Engineer: The target is the lytic amidase of Streptococcus pneumoniae, an N-acetylmuramoyl-L-alanine amidase, possibly just one domain of it. The binder is an antibody Fv.

Target sequence: MLADRWKKHTDGNWYYFDQSGEMATGWKKIADKWYYFDVEGAMQTGWVKYKDTWYYLDAKEGAMVSNAFIQSADGTGWYYLKLDGTLADKPEFTVEPDGLITVK

Starting heavy and light chains: VH: QVHLEESGGGLVKPGGSLRLSCVASGFTFSDYRMSWIRQAPGKGLEWLSYINQDGTTTSNADSMKGRFTISRDNARSSLYLQVHSLRVEDTAVYYCARFGNYDDESGTAFQHWGQGTLVTVSS VL: QSALTQPPSASGTPGQRVTISCSGSSSNISSKKLHWYQQLPGTAPKLLIYSASSRASGVPDRFSGSRSGTSASLAISGLRSEDEADYYCAAFEGYDKTTVFGTGTKVTVL

Co-folded model of the target and the binder:
Amino acid sequence: MLADRWKKHTDGNWYYFDQSGEMATGWKKIADKWYYFDVEGAMQTGWVKYKDTWYYLDAKEGAMVSNAFIQSADGTGWYYLKLDGTLADKPEFTVEPDGLITVK
Amino acid sequence: QVHLEESGGGLVKPGGSLRLSCVASGFTFSDYRMSWIRQAPGKGLEWLSYINQDGTTTSNADSMKGRFTISRDNARSSLYLQVHSLRVEDTAVYYCARFGNYDDESGTAFQHWGQGTLVTVSS
Amino acid sequence: QSALTQPPSASGTPGQRVTISCSGSSSNISSKKLHWYQQLPGTAPKLLIYSASSRASGVPDRFSGSRSGTSASLAISGLRSEDEADYYCAAFEGYDKTTVFGTGTKVTVL
């Protein structure tokens, strides 16, 4: 049996088992990336609210998005996820002459 | 108040069938996963079956394979257990139970239980 | 199959501390959450402890739980006559969506 392994269940969800064979729940750092698993162990994707704060988990791979923009569902705007993965409330940006966007 | 009320138990002969019902009130039924648990007289608790919020995922104890079917009707706030091919050893009090909130630390615990309904299987 | 083993009985006098063990038969109990239920005579079970150590609403702080590896423990401090009941541990396996109950412990207050 392989510990430290991802398994896809027939329910369509991904599960992760650590080196001891224990199933991940909650936030887990795996190979230097953060993931979120619900109380039954299913890896979450998309928007997740945790302790009144929003996070975004990559729609395909489930890794927490940080320091990046995610387009709104209606395509009209963008949300910014900060370095710690939390949704920015009122982010401020500077656009440099070379097109570099920096966050205050 | 959260309330769960089982019904449909009674006396049945071996080989018979019953449908147990659990009517829920005091909460939004469709938001919660549910299970059936039974307890034979003088014995311990035995988990039987699990159903998720919309009924698309179910699981059963190995001992119940092919004989017990869990289902739910969210419009009627009702949980069901269809039991077939009953045997004397199926004599028990049958409980329905609600899990805690899906996003809560109690989310994999049976936070609320009904009072149970007695099934007696006897010739 | 994989039952959780509890001692069949435990006893104490009022005011004593009683401890109930719950042991897994497998080192691969993959559900993270172990729960305890109290069943008073003639009643349905009720949730006592969830996630190994968190008390359910209304449960006195003289009830406490702990976990180490595949083993868990329920402690009742300051034992009272109303604690005379059956106690069950349980584990939920999230991958298979299954629950396993312990064999149960009858607590007697002498």

What does the site look like?

Analyst: It combines strand residues, including the target's K7, H9, Y15 and F17, with loops carrying D11, E22 to T25, and D38 to E40. Numbering runs sequentially along each chain, without an antibody scheme. Every structure and outcome here is computed, not measured.

Engineer: The first round is heavy-chain R33Y + light-chain S30D. R33 packs against the target's E40 and forms a salt bridge with it, while S30 grazes G21, E22 and M23. Is the pair likely to harm binding?

Analyst: Yes, likely harmful, and no reliable pose emerges. Tyrosine gives up the positive charge facing E40, and aspartate may repel the target's E22. Either could be responsible.

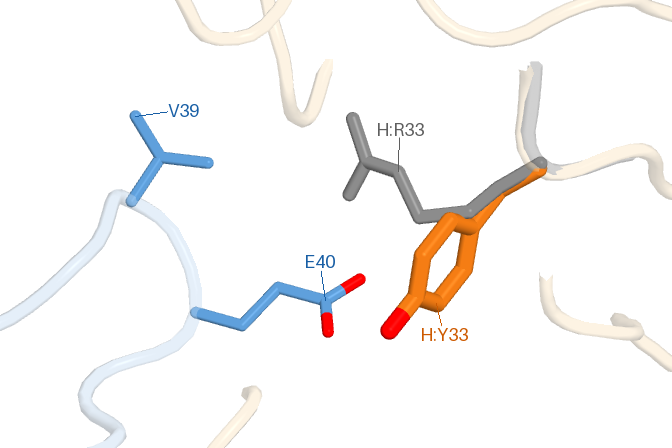
Heavy-chain R33Y is overlaid on the earlier pose near target V39 and E40, with the old side chain gray, the new one orange and the target blue. In every panel, a dashed line is a polar contact in that particular model; the description keeps to bonds found in a majority of the models.

Engineer: Heavy-chain Y102, in CDR-H3, lies against the target's D38 and hydrogen-bonds to it. Would Y102V tighten or loosen the grip?

Analyst: Tighten it, by prediction, so this becomes the incumbent. Valine loses the hydrogen bond but rests on both D38 and V39. Heavy-chain T57 now meets the target's D11, and light-chain K97 gains a salt bridge to D11 while losing its packing on E40. A compact nonpolar side chain may let the antibody settle better.

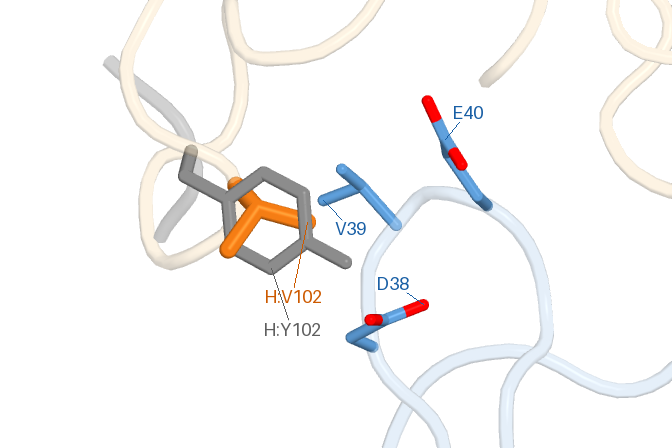
Heavy-chain Y102V is shown with target D38, V39 and E40.

Engineer: Take heavy-chain R33E + light-chain G94D. R33 pairs with the target's E40, and G94 brushes Y15, M23 and E40. How does predicted affinity compare with the incumbent's?

Analyst: It falls far short, with no dependable pose. Both mutations put negative charge near E40, and one removes its salt-bridge partner, so repulsion is a plausible cause.

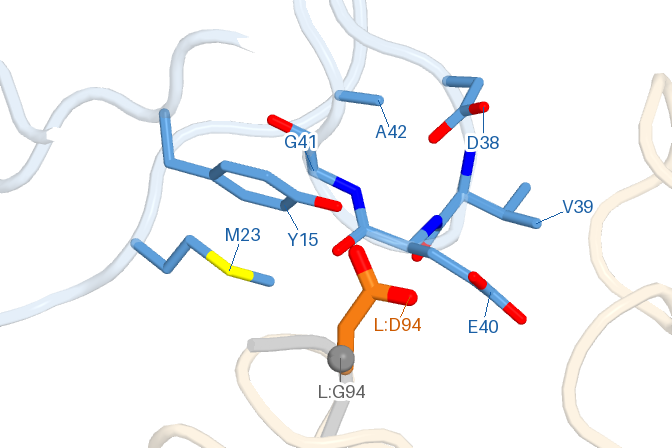
Light-chain G94D is overlaid on the earlier pose among target Y15, M23 and D38 to A42.

Engineer: Heavy-chain Y50, in CDR-H2, packs on the target's E40 and hydrogen-bonds to it. Is binding stronger or weaker with Y50M?

Analyst: Much weaker in the prediction, and the complex has no convincing arrangement. Methionine has neither the hydroxyl nor the rigid ring, suggesting that E40 needs more than a flexible hydrophobic neighbor.

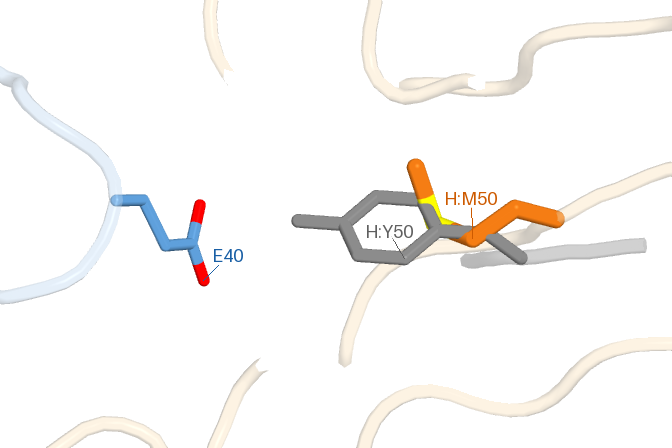
Heavy-chain Y50M is shown beside target E40.

Engineer: Heavy-chain T57 rests on the target's D11, and heavy-chain G107 just reaches V39. Should T57R + G107R count as a gain of binding?

Analyst: No, it is predicted to lose a great deal, and its placement is uncertain. Arginines might seem suited to these acidic loops, but their bulk may not fit. The pairing hides which one matters.

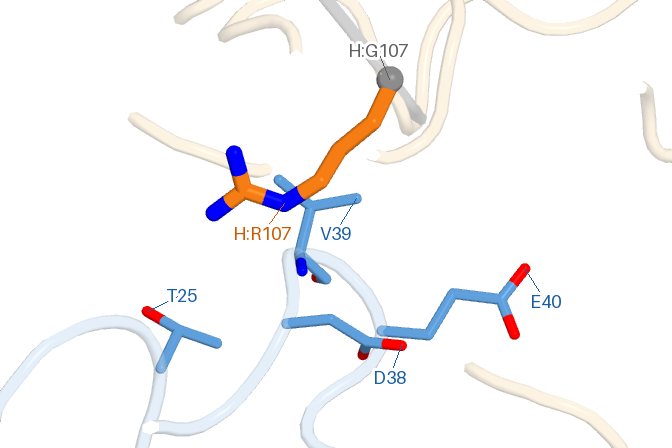
Heavy-chain G107R is overlaid on the earlier pose near target T25, D38, V39 and E40.

Engineer: Light-chain F92, in CDR-L3, packs against the target's E40. Is F92Y likely to be harmful?

Analyst: Yes, predicted binding drops. Tyrosine keeps the packing and adds a hydrogen bond to E40, but heavy-chain Y50 stops packing on E40 and heavy-chain V102 on V39. The longer side chain may buy its bond by displacing other contacts.

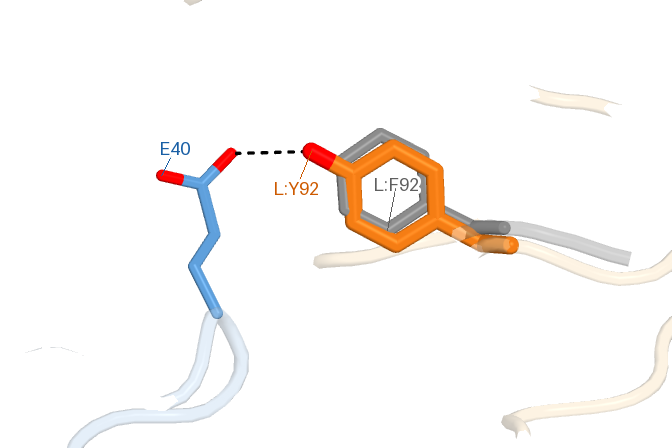
Light-chain F92Y is shown beside target E40.

Engineer: Heavy-chain R33I + Y50F changes two residues that pack on the target's E40, one with a salt bridge and one with a hydrogen bond. Tighter or looser?

Analyst: Far looser, as modelled, with no trustworthy pose. Neither replacement can donate a side-chain hydrogen bond, so the carboxylate is probably left poorly satisfied among nonpolar groups.

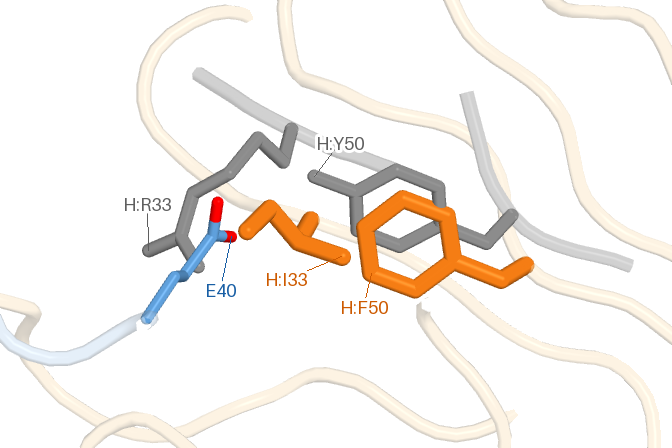
Heavy-chain R33I + Y50F is shown around target E40.

Engineer: Neither heavy-chain Q53 nor light-chain E93 touches the target consistently. How does heavy-chain Q53N + light-chain E93D compare with the incumbent?

Analyst: Its predicted affinity matches closely, and the incumbent stays. Neither new residue makes a lasting contact, though heavy-chain T57 slips off the target's D11. Each mutation shortens a side chain while keeping its chemistry, which seems tolerable here.

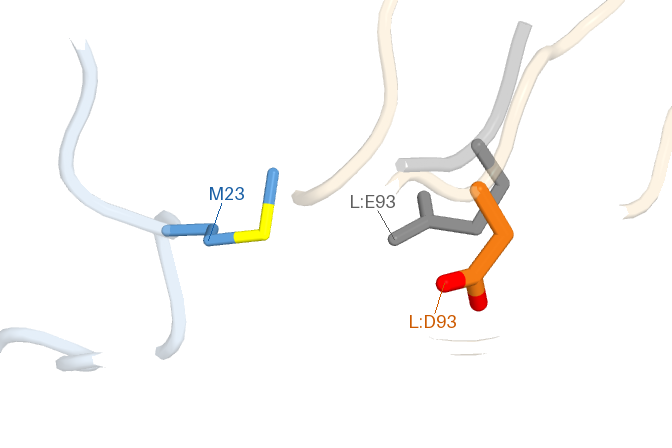
Light-chain E93D is shown near target M23.

Engineer: Light-chain Y95 packs on the target's K7, H9, Y15 and F17, and has a backbone hydrogen bond to H9. Is Y95E stronger or weaker?

Analyst: Far weaker by prediction, with no settled pose. Glutamate could keep a backbone bond in principle, but it likely cannot replace a broad ring lying against this largely aromatic patch.

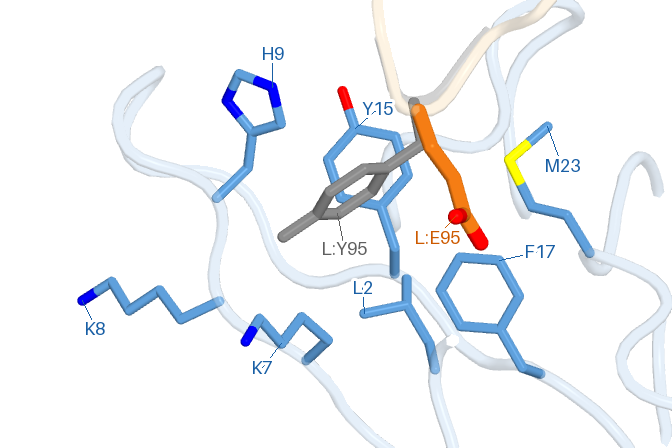
Light-chain Y95E is overlaid on the earlier pose near target K7, H9, Y15, F17 and their neighbors.

Engineer: Now heavy-chain D104I + light-chain Y95A. D104 skims the target's V39, and Y95 covers that same aromatic patch. Does this gain binding?

Analyst: No, the computed loss is large, and the pose is unresolved. Alanine would leave the patch uncovered, which agrees with the Y95E result, although D104I may contribute.

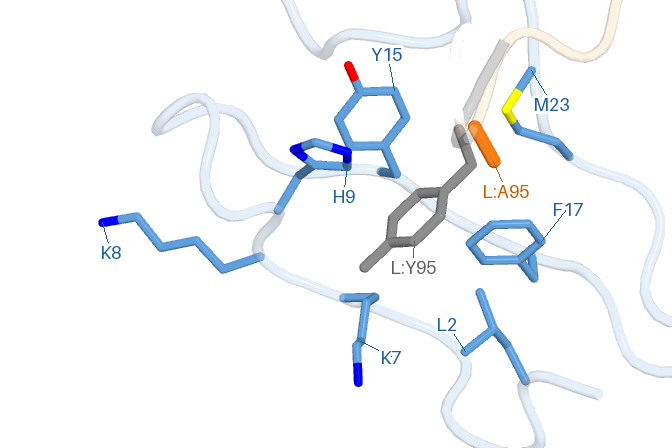
Light-chain Y95A is overlaid on the earlier pose near target K7, H9, Y15, F17 and their neighbors.

Engineer: Light-chain E93 has no persistent target contact. Is E93L likely to hurt binding?

Analyst: Yes, likely very harmful, and no credible pose appears. The contacts don't explain this. Since aspartate is tolerated, an acidic or polar residue here may support the shape of CDR-L3.

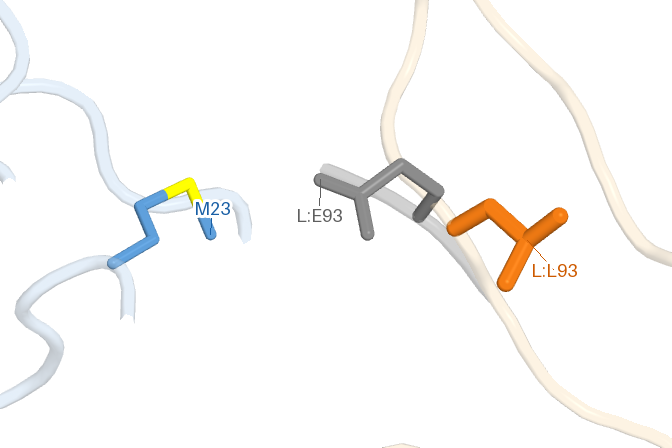
Light-chain E93L is overlaid on the earlier pose near target M23.

Engineer: Heavy-chain N101 makes no regular contact, while heavy-chain T108 packs on the target's V39. Would N101D + T108I tighten or loosen the grip?

Analyst: Tighten it, in the prediction, and both carry forward into the incumbent. D101 still makes no regular contact, and I108 only grazes V39. The gains lie elsewhere: heavy-chain V102 forms a backbone-to-backbone hydrogen bond with V39 and packs on E40, and light-chain K32 forms a salt bridge with the target's E22. CDR-H3 may be seated differently, but neither mutation can take sole credit.

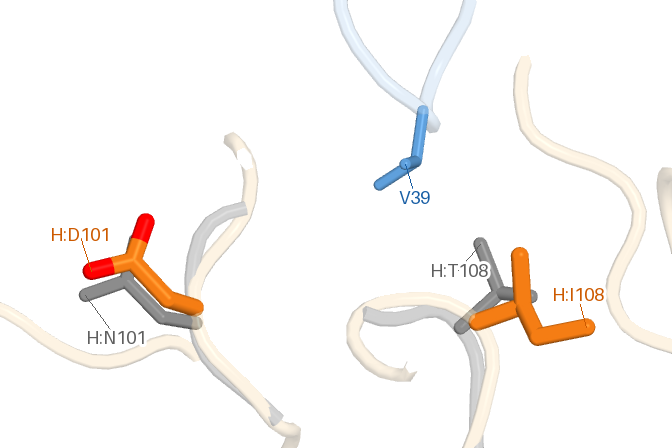
Heavy-chain T108I + N101D is shown with target V39.

Engineer: Light-chain F92 packs on the target's E40, and light-chain E93 now brushes M23. How does F92H + E93D compare?

Analyst: It outperforms the incumbent in predicted affinity and replaces it. H92 hydrogen-bonds to E40 and D93 has no stable contact, while heavy-chain V102 and light-chain K97 stop packing on E40. Histidine is smaller than tyrosine and may supply the bond without crowding. The earlier neutral pair containing E93D points toward H92, but doesn't isolate it.

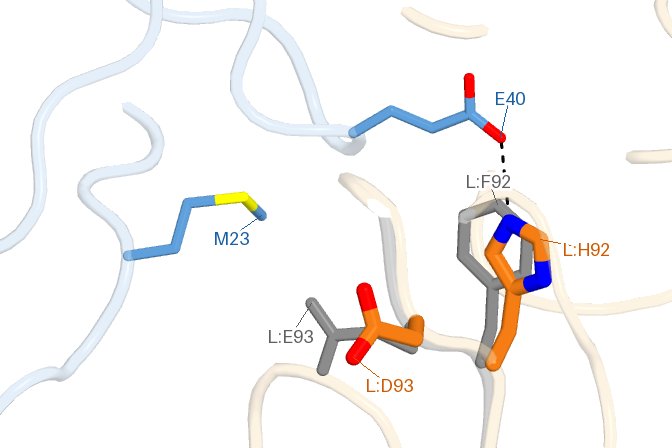
Light-chain F92H + E93D is shown with target M23 and E40.

Engineer: Consider heavy-chain Y50F + E105D. Y50 packs on and hydrogen-bonds to the target's E40, and E105 lightly touches V39. Stronger or weaker?

Analyst: Weaker, as computed. F50 loses the bond and hardly reaches E40, while D105 still skims V39. The missing hydroxyl is the likelier cause, fitting the other Y50 variants, though E105D may play a part.

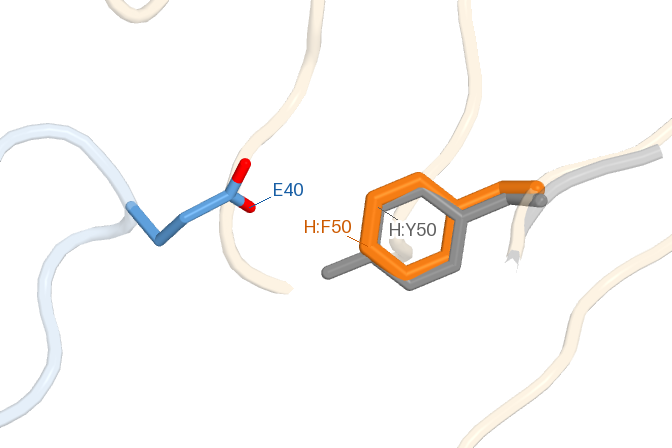
Heavy-chain Y50F is shown beside target E40.

Engineer: Light-chain G94 sits in faint contact with the target's Y15, M23 and E40. Is G94R a gain-of-binding variant?

Analyst: No, predicted binding falls sharply, with no clear pose. The pair containing G94D also fares badly, so with either charge the problem may be lack of room, or a backbone shape that needs glycine.

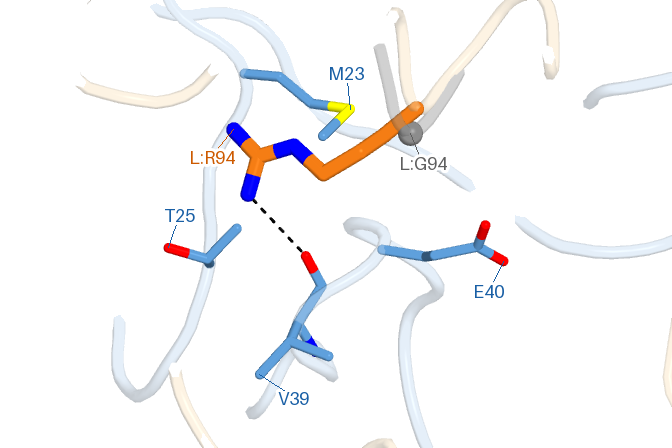
Light-chain G94R is shown with target M23, T25, V39 and E40.

Engineer: Heavy-chain D104 makes only glancing contact with the target's V39. Is D104G likely to be harmful?

Analyst: Yes, likely harmful. Glycine still grazes V39, but light-chain K32 loses its hydrogen bond to the target's M23 backbone and its packing on T25. The aspartate may steady CDR-H3 and help position that lysine.

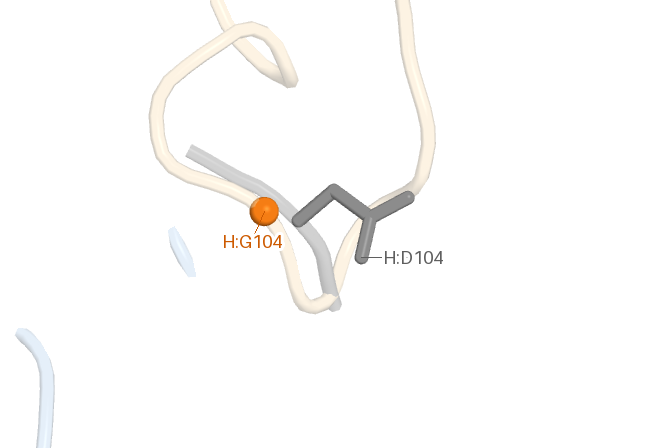
Heavy-chain D104G is shown with no target residue close enough to draw.

Engineer: Which design comes out best overall?

Analyst: The one with heavy-chain N101D + Y102V + T108I and light-chain F92H + E93D. Its predicted binding is far better than the starting design's, though confidence in the interface is only moderate.

Final heavy and light chains: VH: QVHLEESGGGLVKPGGSLRLSCVASGFTFSDYRMSWIRQAPGKGLEWLSYINQDGTTTSNADSMKGRFTISRDNARSSLYLQVHSLRVEDTAVYYCARFGDVDDESGIAFQHWGQGTLVTVSS VL: QSALTQPPSASGTPGQRVTISCSGSSSNISSKKLHWYQQLPGTAPKLLIYSASSRASGVPDRFSGSRSGTSASLAISGLRSEDEADYYCAAHDGYDKTTVFGTGTKVTVL

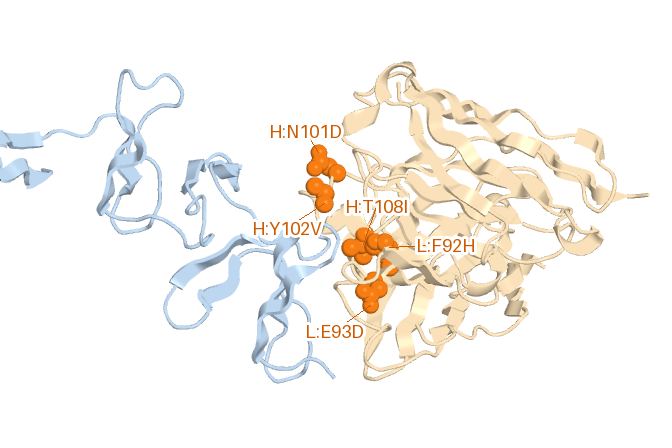
The whole final complex shows the target in pale blue, the binder in pale orange and the side chains that differ from the start as orange spheres.

Engineer: What does this target want from a binder?

Analyst: The predictions favor surrounding the target's E40 with positive charges and hydrogen-bond donors that fit: heavy-chain R33 and Y50, and light-chain H92 and K97. That lysine also reaches the target's D11 and Y15. They favor an aromatic ring at light-chain 95 against H9, Y15 and F17, and a compact nonpolar residue at heavy-chain 102 beside D38 and V39. Light-chain K32 adds contacts with E22, M23 and T25, despite the like charge of the target's K28 nearby.

They also favor keeping residues that contact little: glycine at light-chain 94, an acid at light-chain 93 and aspartate at heavy-chain 104. They disfavor stripping polar partners from E40, placing acids beside it, lengthening light-chain 92 to tyrosine, and putting arginine where the binder has a glycine close to the target.